# Reading a nanobody interface on a biotin/lipoyl-containing protein

A glutamate on one strand of the target sat between an arginine and a lysine from the binder, with a leucine resting against it. The target was a biotin/lipoyl-containing protein from Bacilli, possibly a single domain of it, and the binder was a 125-residue nanobody. All structures and binding changes described here were computed, not measured in the lab.

Target sequence: TFKTRLKAEPTNREQIGATMSGSVLDVLVKKGDNVKKGDTLMITEAMKMETAIEARFDGEVAHVYVSSVDTISSFDLLIEVTEK

Starting nanobody: EVQLVESGGGVVQPGGSLRLSCAASGFTDSNSRMHWYRQAAGIERELIAAIGRDDNTNYVDSVKGRFTISRDNSENTMYLQMNSLRAEDTGLYYCARLSDYRYGGYRDPSASKSWGQGTLVTVSS

A model of the two together, with the target as the first chain:
């Protein structure tokens, strides 16, 4: 109850949230990067599985909320991409 | 393909230092993304440190300021310098290399990584 935590809004296409609790293994992009649909934005590890988080559309990275080694919970907001 | 061997563990007193090594037996370059994990008795392996592109480093809060990850690409070796060791740092330490980012979907990290036996660090008075 002491943390400022942002959760992804399920109806906001520009927000990408965690699907389950785990850890961030790597973040491949930074604010301002242009991305194309399908580009890997970050890799997470949950339940001993690596999952690539991919861009859903062409756009520009607006915010990155996590860093490598961060622990994340379901629905935590990870990254925002502004649609082009 | 890439095999990783951890070494450098041992028994130290609280406040002591150790330097762990992670030697790669295959190709590793400066773009490789590598991690240190530790596993204390009775708990799951936890990610504690990462080194990525351009040698950017990240650490969990419990080790930040005390541990330093680095690598020497000419020797295909990654290191973990551990200073100001505490009893809670006791455990098996493993290194790992992150797989190719171009794959989508789920991949089992234990199936897709060449886990070594780890190197044991014991912090005890």
């Amino acid at each position: 109850t002491f943390k400022t935590r942002l959760k992804a809004e399920p109806t906001n296409r520009e927000q990408i949230g965690a699907t389950m609790s785990g850890s961030v293994l790597d973040v491949l992009v930074k604010k301002g990067d242009n991305v194309k649909k399908g580009d890997t934005l970050m890799i997470t590890e949950a339940m001993k599985m690596e999952t690539a988080i991919e861009a859903r559309f062409d756009g520009e990275v607006a915010h990155v909320y996590v860093s490598s080694v961060d622990t994340i919970s379901s629905f935590d907001l990870l990254i925002e991409v502004t649609e082009k | 393909e890439v095999q990783l061997v951890e070494s450098g563990g041992g028994v130290v007193q609280p406040g002591g230092s150790l330097r762990l090594s992670c030697a790669a037996s295959g190709f590793t370059d400066s773009n490789s993304r590598m991690h240190w994990y530790r596993q204390a008795a009775g708990i799951e392996r936890e990610l504690i440190a990462a080194i990525g592109r351009d040698d950017n480093t990240n650490y969990v809060d419990s080790v930040k300021g005390r541990f330093t990850i680095s690598r020497d690409n000419s020797e295909n070796t990654m290191y973990l310098q551990m200073n100001s060791l505490r009893a809670e740092d006791t455990g098996l330490y493993y290194c790992a290399r992150l797989s190719d980012y171009r794959y989508g979907g789920y991949r089992d990290p234990s199936a897709s990584k060449s886990w070594g036996q780890g190197t044991l660090v014991t912090v005890s008075s």

Numbering ran sequentially along each chain, without an antibody scheme. That glutamate, target Glu50, met Leu98, Arg107 and Lys113 of the binder's third loop, CDR3. CDR1 faced target Leu25 and Asp26, while CDR2 and nearby framework covered target Val69. Each variant was made from the best design so far, called the baseline, and compared with it.

## CDR2 beside target Val69

N58D changed a binder asparagine that rested against target Ser68 and Val69. The binder with N58D was predicted to underperform the baseline. It could not be placed reliably on the target. Aspartate is close to asparagine in size, so its charge may have been unwelcome on this acidic surface.

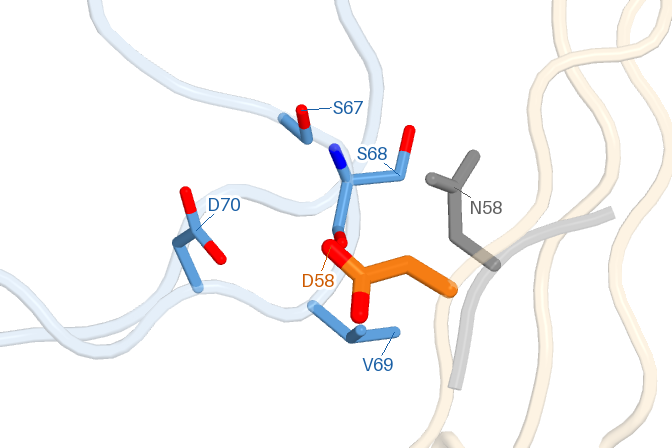
N58D near target Ser67, Ser68, Val69 and Asp70, with the old side chain gray, the new one orange and target residues blue. These views use one predicted model apiece and draw its polar contacts as dashes; some don't hold up in repeat predictions, and the text doesn't count them.

Y59F removed the hydroxyl from binder Tyr59, which only grazed target Val69. Once it was introduced, predicted binding became neither tighter nor weaker, and the baseline stayed. Phenylalanine grazed the same valine, suggesting that the hydroxyl contributed little. Elsewhere, binder Ser99 gained a hydrogen bond to target Glu50.

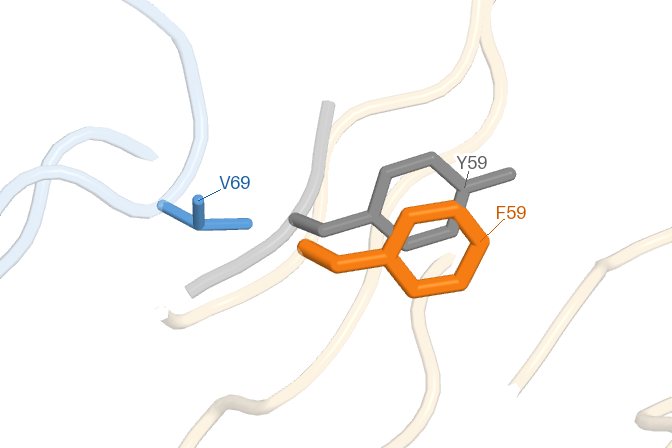
Y59F beside target Val69.

## CDR3 across the target's strands

G104E and R107T changed a binder glycine that brushed target Glu54 and an arginine that formed a salt bridge with target Glu50. This variant came out as a worse binder in the prediction, with no dependable pose. Both mutations made the loop more negative near target glutamates, a plausible cost that could not be assigned to either alone.

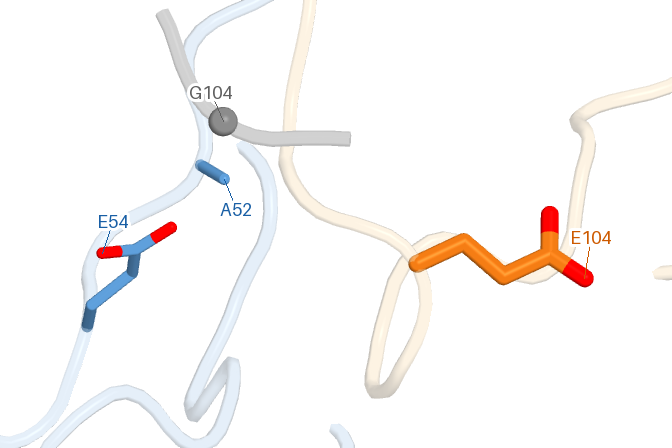
G104E, overlaid on the earlier pose, near target Ala52 and Glu54.

Y101F altered a binder tyrosine lying against target Leu28, Thr40 and Ile43. With Y101F, predicted binding weakened, and the binder's placement became uncertain. The hydroxyl apparently mattered, although the tyrosine's contacts did not explain why.

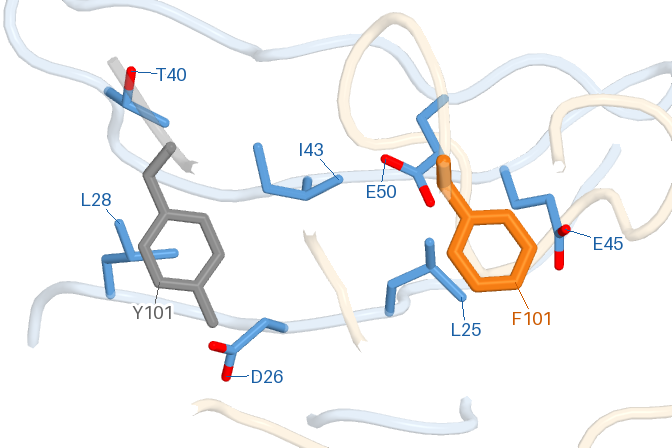
Y101F, overlaid on the earlier pose, with target residues including Leu28, Thr40 and Ile43.

Y59P and Y106M replaced binder Tyr59, at the edge of target Val69, and binder Tyr106, which had no steady target contact. After these mutations, the binder was expected to hold the target more loosely than the baseline did. No reliable pose emerged. Proline may have strained the CDR2 backbone, but the pairing left the cause open.

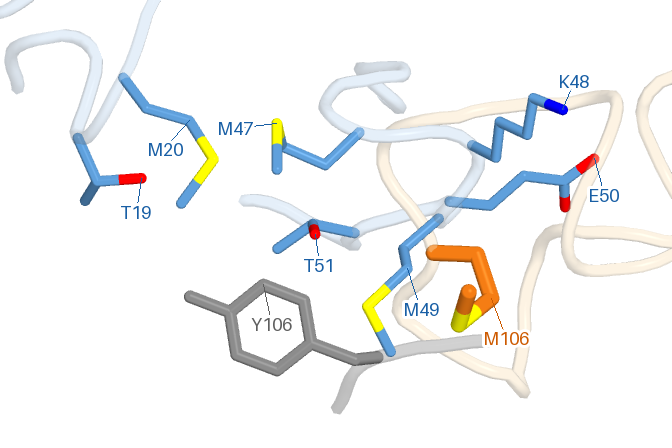
Y106M, overlaid on the earlier pose, with target residues including Met49, Glu50 and Thr51.

G104Q and G105S added side chains to binder glycines that skimmed target Glu54 and Ala52, respectively. The computed change in binding was a decrease, and the new contacts could not be trusted. Glycine permits turns that other residues resist, so this stretch of CDR3 may have needed that freedom.

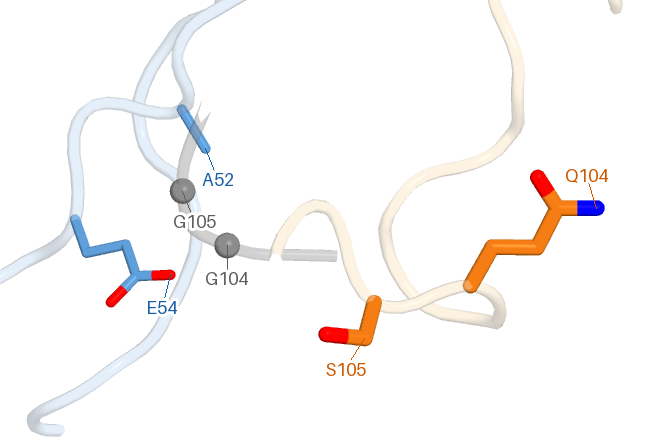
G104Q and G105S, overlaid on the earlier pose, near target Ala52 and Glu54.

## Around target Asp26, Glu50 and Ser68

R33H replaced the CDR1 arginine that leaned on target Asp26 and formed a salt bridge with it. The binder with R33H fell far short of the baseline in predicted binding and had no well-defined placement. Histidine is shorter and mostly uncharged, so it probably could not sustain the bridge.

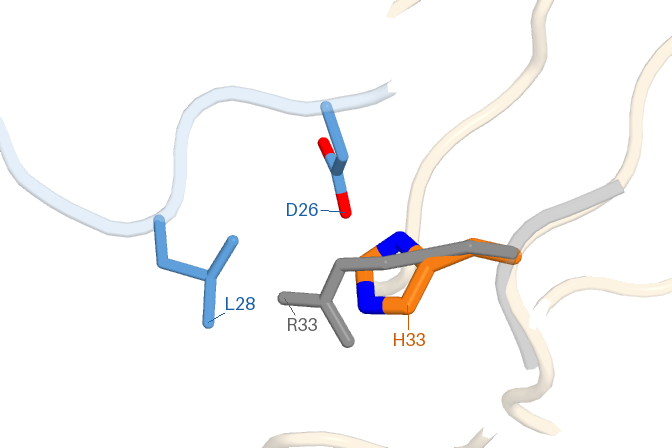
R33H, overlaid on the earlier pose, near target Asp26 and Leu28.

Y59I and R107N changed the binder tyrosine grazing target Val69 and the arginine paired with target Glu50. Once both were introduced, the nanobody became a weaker predicted binder, without a trustworthy pose. Both variants lacking Arg107 had fared worse, hinting that its charge helped, though each carried another mutation.

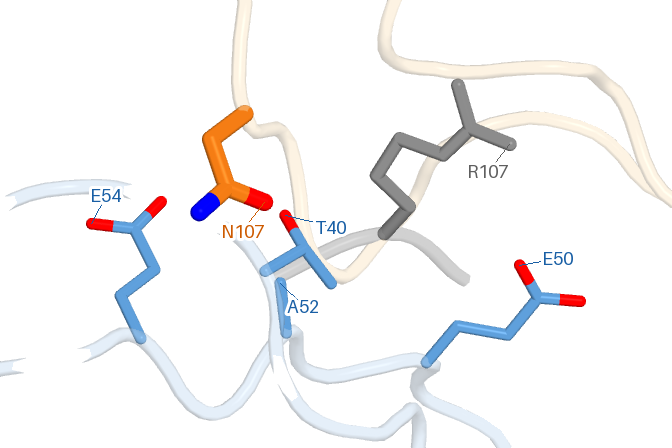
R107N, overlaid on the earlier pose, near target Thr40, Glu50, Ala52 and Glu54.

N58F put an aromatic ring where the binder's asparagine met target Ser68 and Val69. This variant was predicted to bind far worse, and its position on the target was unresolved. Taken with N58D, the result suggested a spot suited to a small, neutral, polar side chain.

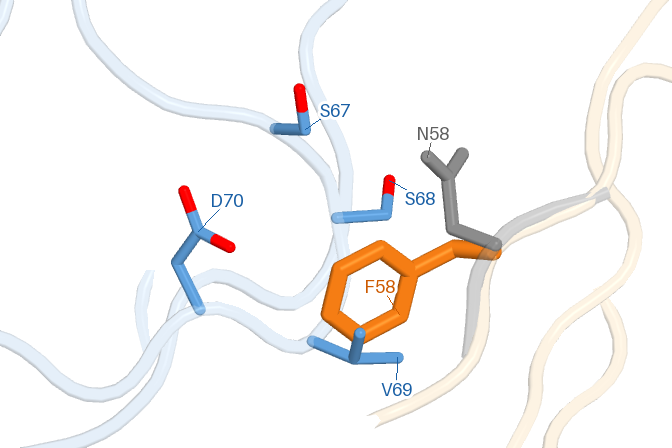
N58F, overlaid on the earlier pose, near target Ser67, Ser68, Val69 and Asp70.

## The rim and center of the interface

T28I in CDR1 and D108F in CDR3 changed binder residues with no steady target contact. With this pair, predicted binding improved greatly, and the variant became the baseline. Neither new residue touched the target consistently, so contacts did not explain the gain. Removing a negative charge from a loop facing acidic residues may have helped, but neither mutation was tested alone.

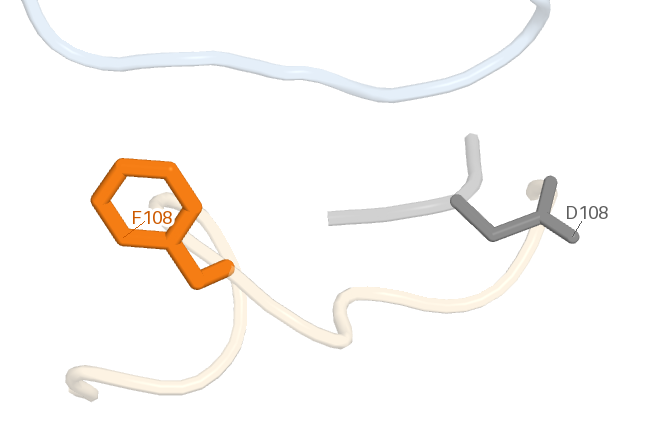
D108F, with the old binder overlaid on the new pose and no target residue close enough to draw.

N58D returned alongside K113L, changing the binder asparagine against target Ser68 and Val69 and the lysine bridged to target Glu50. After these mutations, the modelled binder held on far more loosely than the baseline did. Asp58 kept the asparagine's contacts, while Leu113 lay against target Leu25 and Glu50 and hydrogen-bonded to the latter through its backbone.

The pose shifted: binder Arg33 gained hydrogen bonds to target Ser68 and the Leu25 backbone, binder Arg102 reached target Leu28, and binder His35 lost its packing against target Leu25. The missing salt bridge was a plausible cost, although N58D had already been unfavorable alone.

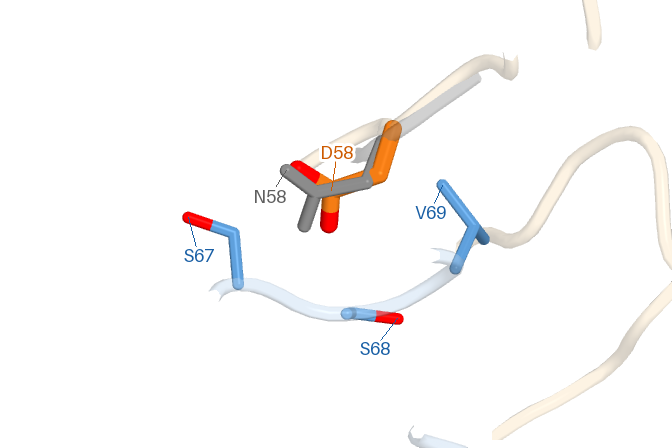
N58D near target Ser67, Ser68 and Val69.

L98F enlarged a binder leucine nestled among target Leu25, Asp26, Ile43 and Glu50. The computed effect on binding was a large decrease. Phe98 merely brushed Glu50, suggesting that the ring did not fit the leucine's space. In the shifted pose, binder Tyr37 lost its hydrogen bond to target Glu45, and binder Lys113 lost its bridge to Glu50. New contacts from binder Arg33, His35 and Leu47 to target Leu28, Asp26 and Leu25, respectively, evidently did not compensate.

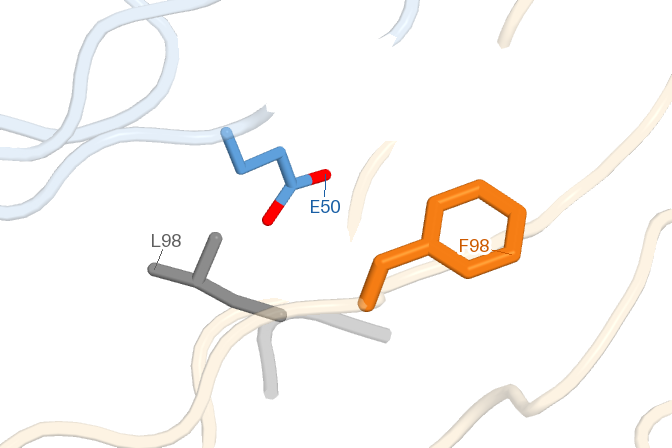
L98F near target Glu50, with the old binder overlaid on the new pose.

## Target Lys48 to Glu50, and the strand facing CDR1

Y59M and F108L replaced the binder tyrosine grazing target Val69 and the phenylalanine that lacked a steady partner. The binder with both was predicted to outbind the baseline and took its place. Met59 still only grazed Val69, but Leu108 formed a backbone-to-backbone hydrogen bond with target Glu50, and binder Pro109 settled against target Met49. The smaller leucine may have let CDR3 lie closer, though its contribution was not isolated.

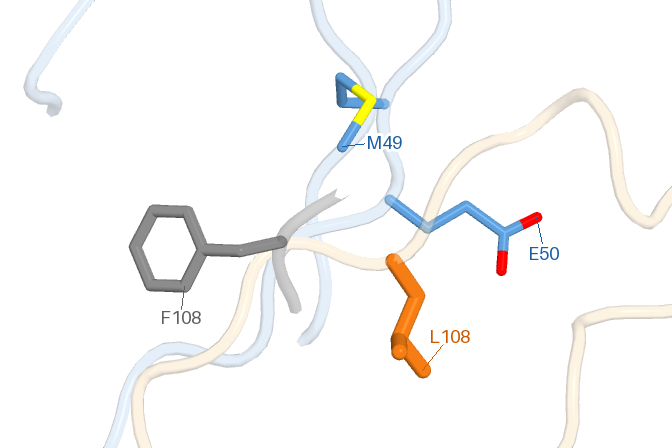
F108L near target Met49 and Glu50, with the old binder overlaid on the new pose.

H35Y and L108P changed the binder histidine that touched target Leu25 and hydrogen-bonded to its backbone, and the leucine bonded to target Glu50. Once they were introduced, predicted binding was about the same, and neither was kept. Tyr35 preserved the histidine's interactions, while Pro108, which has no backbone NH, made no steady contact. The pose shifted, parting binder Leu98 from target Leu25 and binder Pro109 from target Met49. Perhaps those contacts were dispensable, or the tyrosine offset their loss.

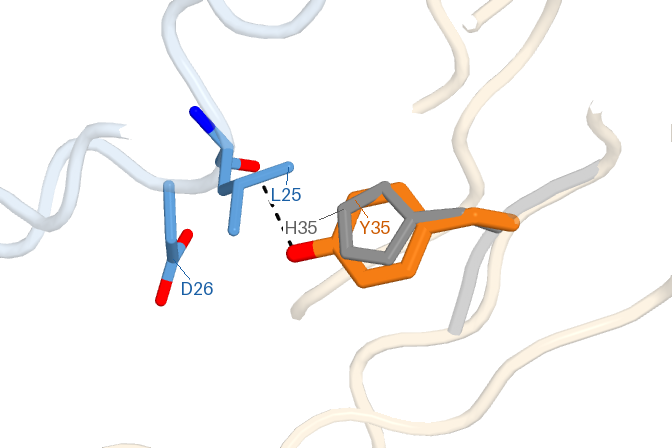
H35Y near target Leu25 and Asp26.

R33K exchanged the binder arginine bridged to target Asp26 for another positive residue. This variant bound worse in the prediction. Lysine retained both the packing and the salt bridge, so the contacts gave no clear reason. Together with R33H, it suggested that arginine's reach or its broad guanidinium group mattered beyond charge.

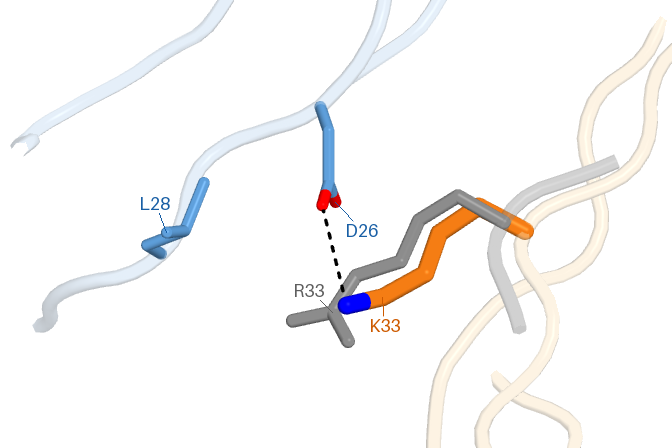
R33K near target Asp26 and Leu28.

S110L replaced a binder serine that hydrogen-bonded to target Glu45 and the backbone of target Lys48, and also rested against that lysine. With S110L, predicted binding improved, and the mutation was carried forward. Leu110 kept the backbone-to-backbone bond with Lys48 and lay against both Lys48 and target Glu50, which binder Leu108 now also pressed against. Target Glu45 lost its links to binder Tyr37 and Lys113 as well as the serine. The added nonpolar packing probably outweighed those polar interactions.

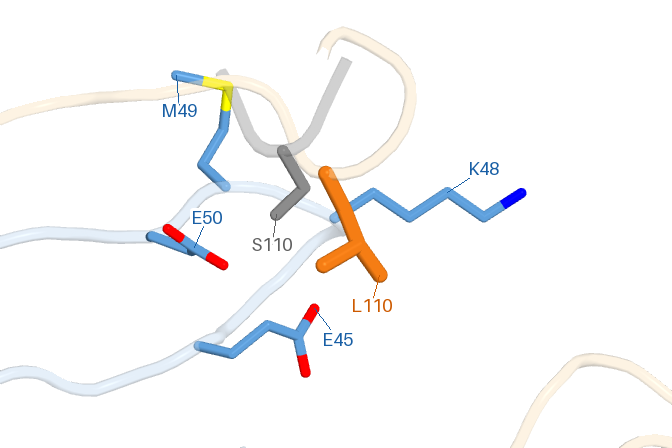
S110L near target Glu45, Lys48, Met49 and Glu50.

## The whole interface

The S110L variant was the best design overall, with predicted binding far better than the start's. It differed from the start by T28I, Y59M, D108L and S110L.

Final nanobody: EVQLVESGGGVVQPGGSLRLSCAASGFIDSNSRMHWYRQAAGIERELIAAIGRDDNTNMVDSVKGRFTISRDNSENTMYLQMNSLRAEDTGLYYCARLSDYRYGGYRLPLASKSWGQGTLVTVSS

Its interface was modelled with confidence. Binder Tyr106 lay against target Ile43, Glu50 and Thr51, hydrogen-bonding to Glu50 and pairing backbones with target Ala52. The backbone of binder Gly105 bonded to target Glu54, and framework Glu44 formed a salt bridge with target Lys48.

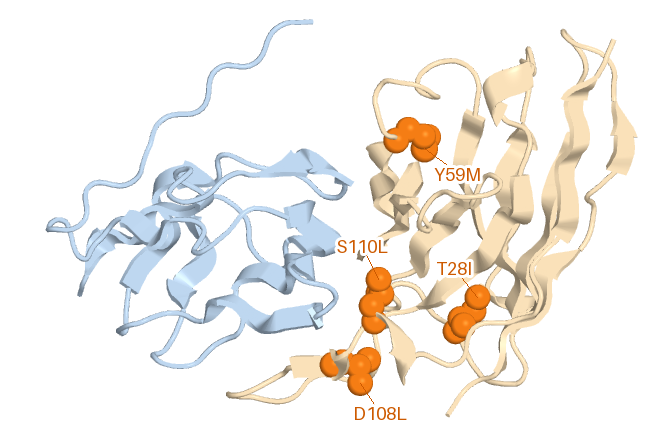
The final complex, with the target pale blue, the binder pale orange and side chains that differ from the start as orange spheres.

Against this target, the predictions favored arginine at binder position 33 for target Asp26, a small neutral asparagine at 58 beside target Ser68 and Val69, and leucine at 98 and tyrosine at 101 over the target's patch of Leu25, Leu28 and Ile43. They also favored leucine at 110 along target Lys48 and Glu50. Paired mutations gave more tentative support to a nonpolar residue at binder position 108, positive charges at 107 and 113, and glycines at 104 and 105. The predictions argued against bulky rings at 58 or 98, replacing Arg33, removing the Tyr101 hydroxyl, and adding negative charge at 58 or, less certainly, in CDR3.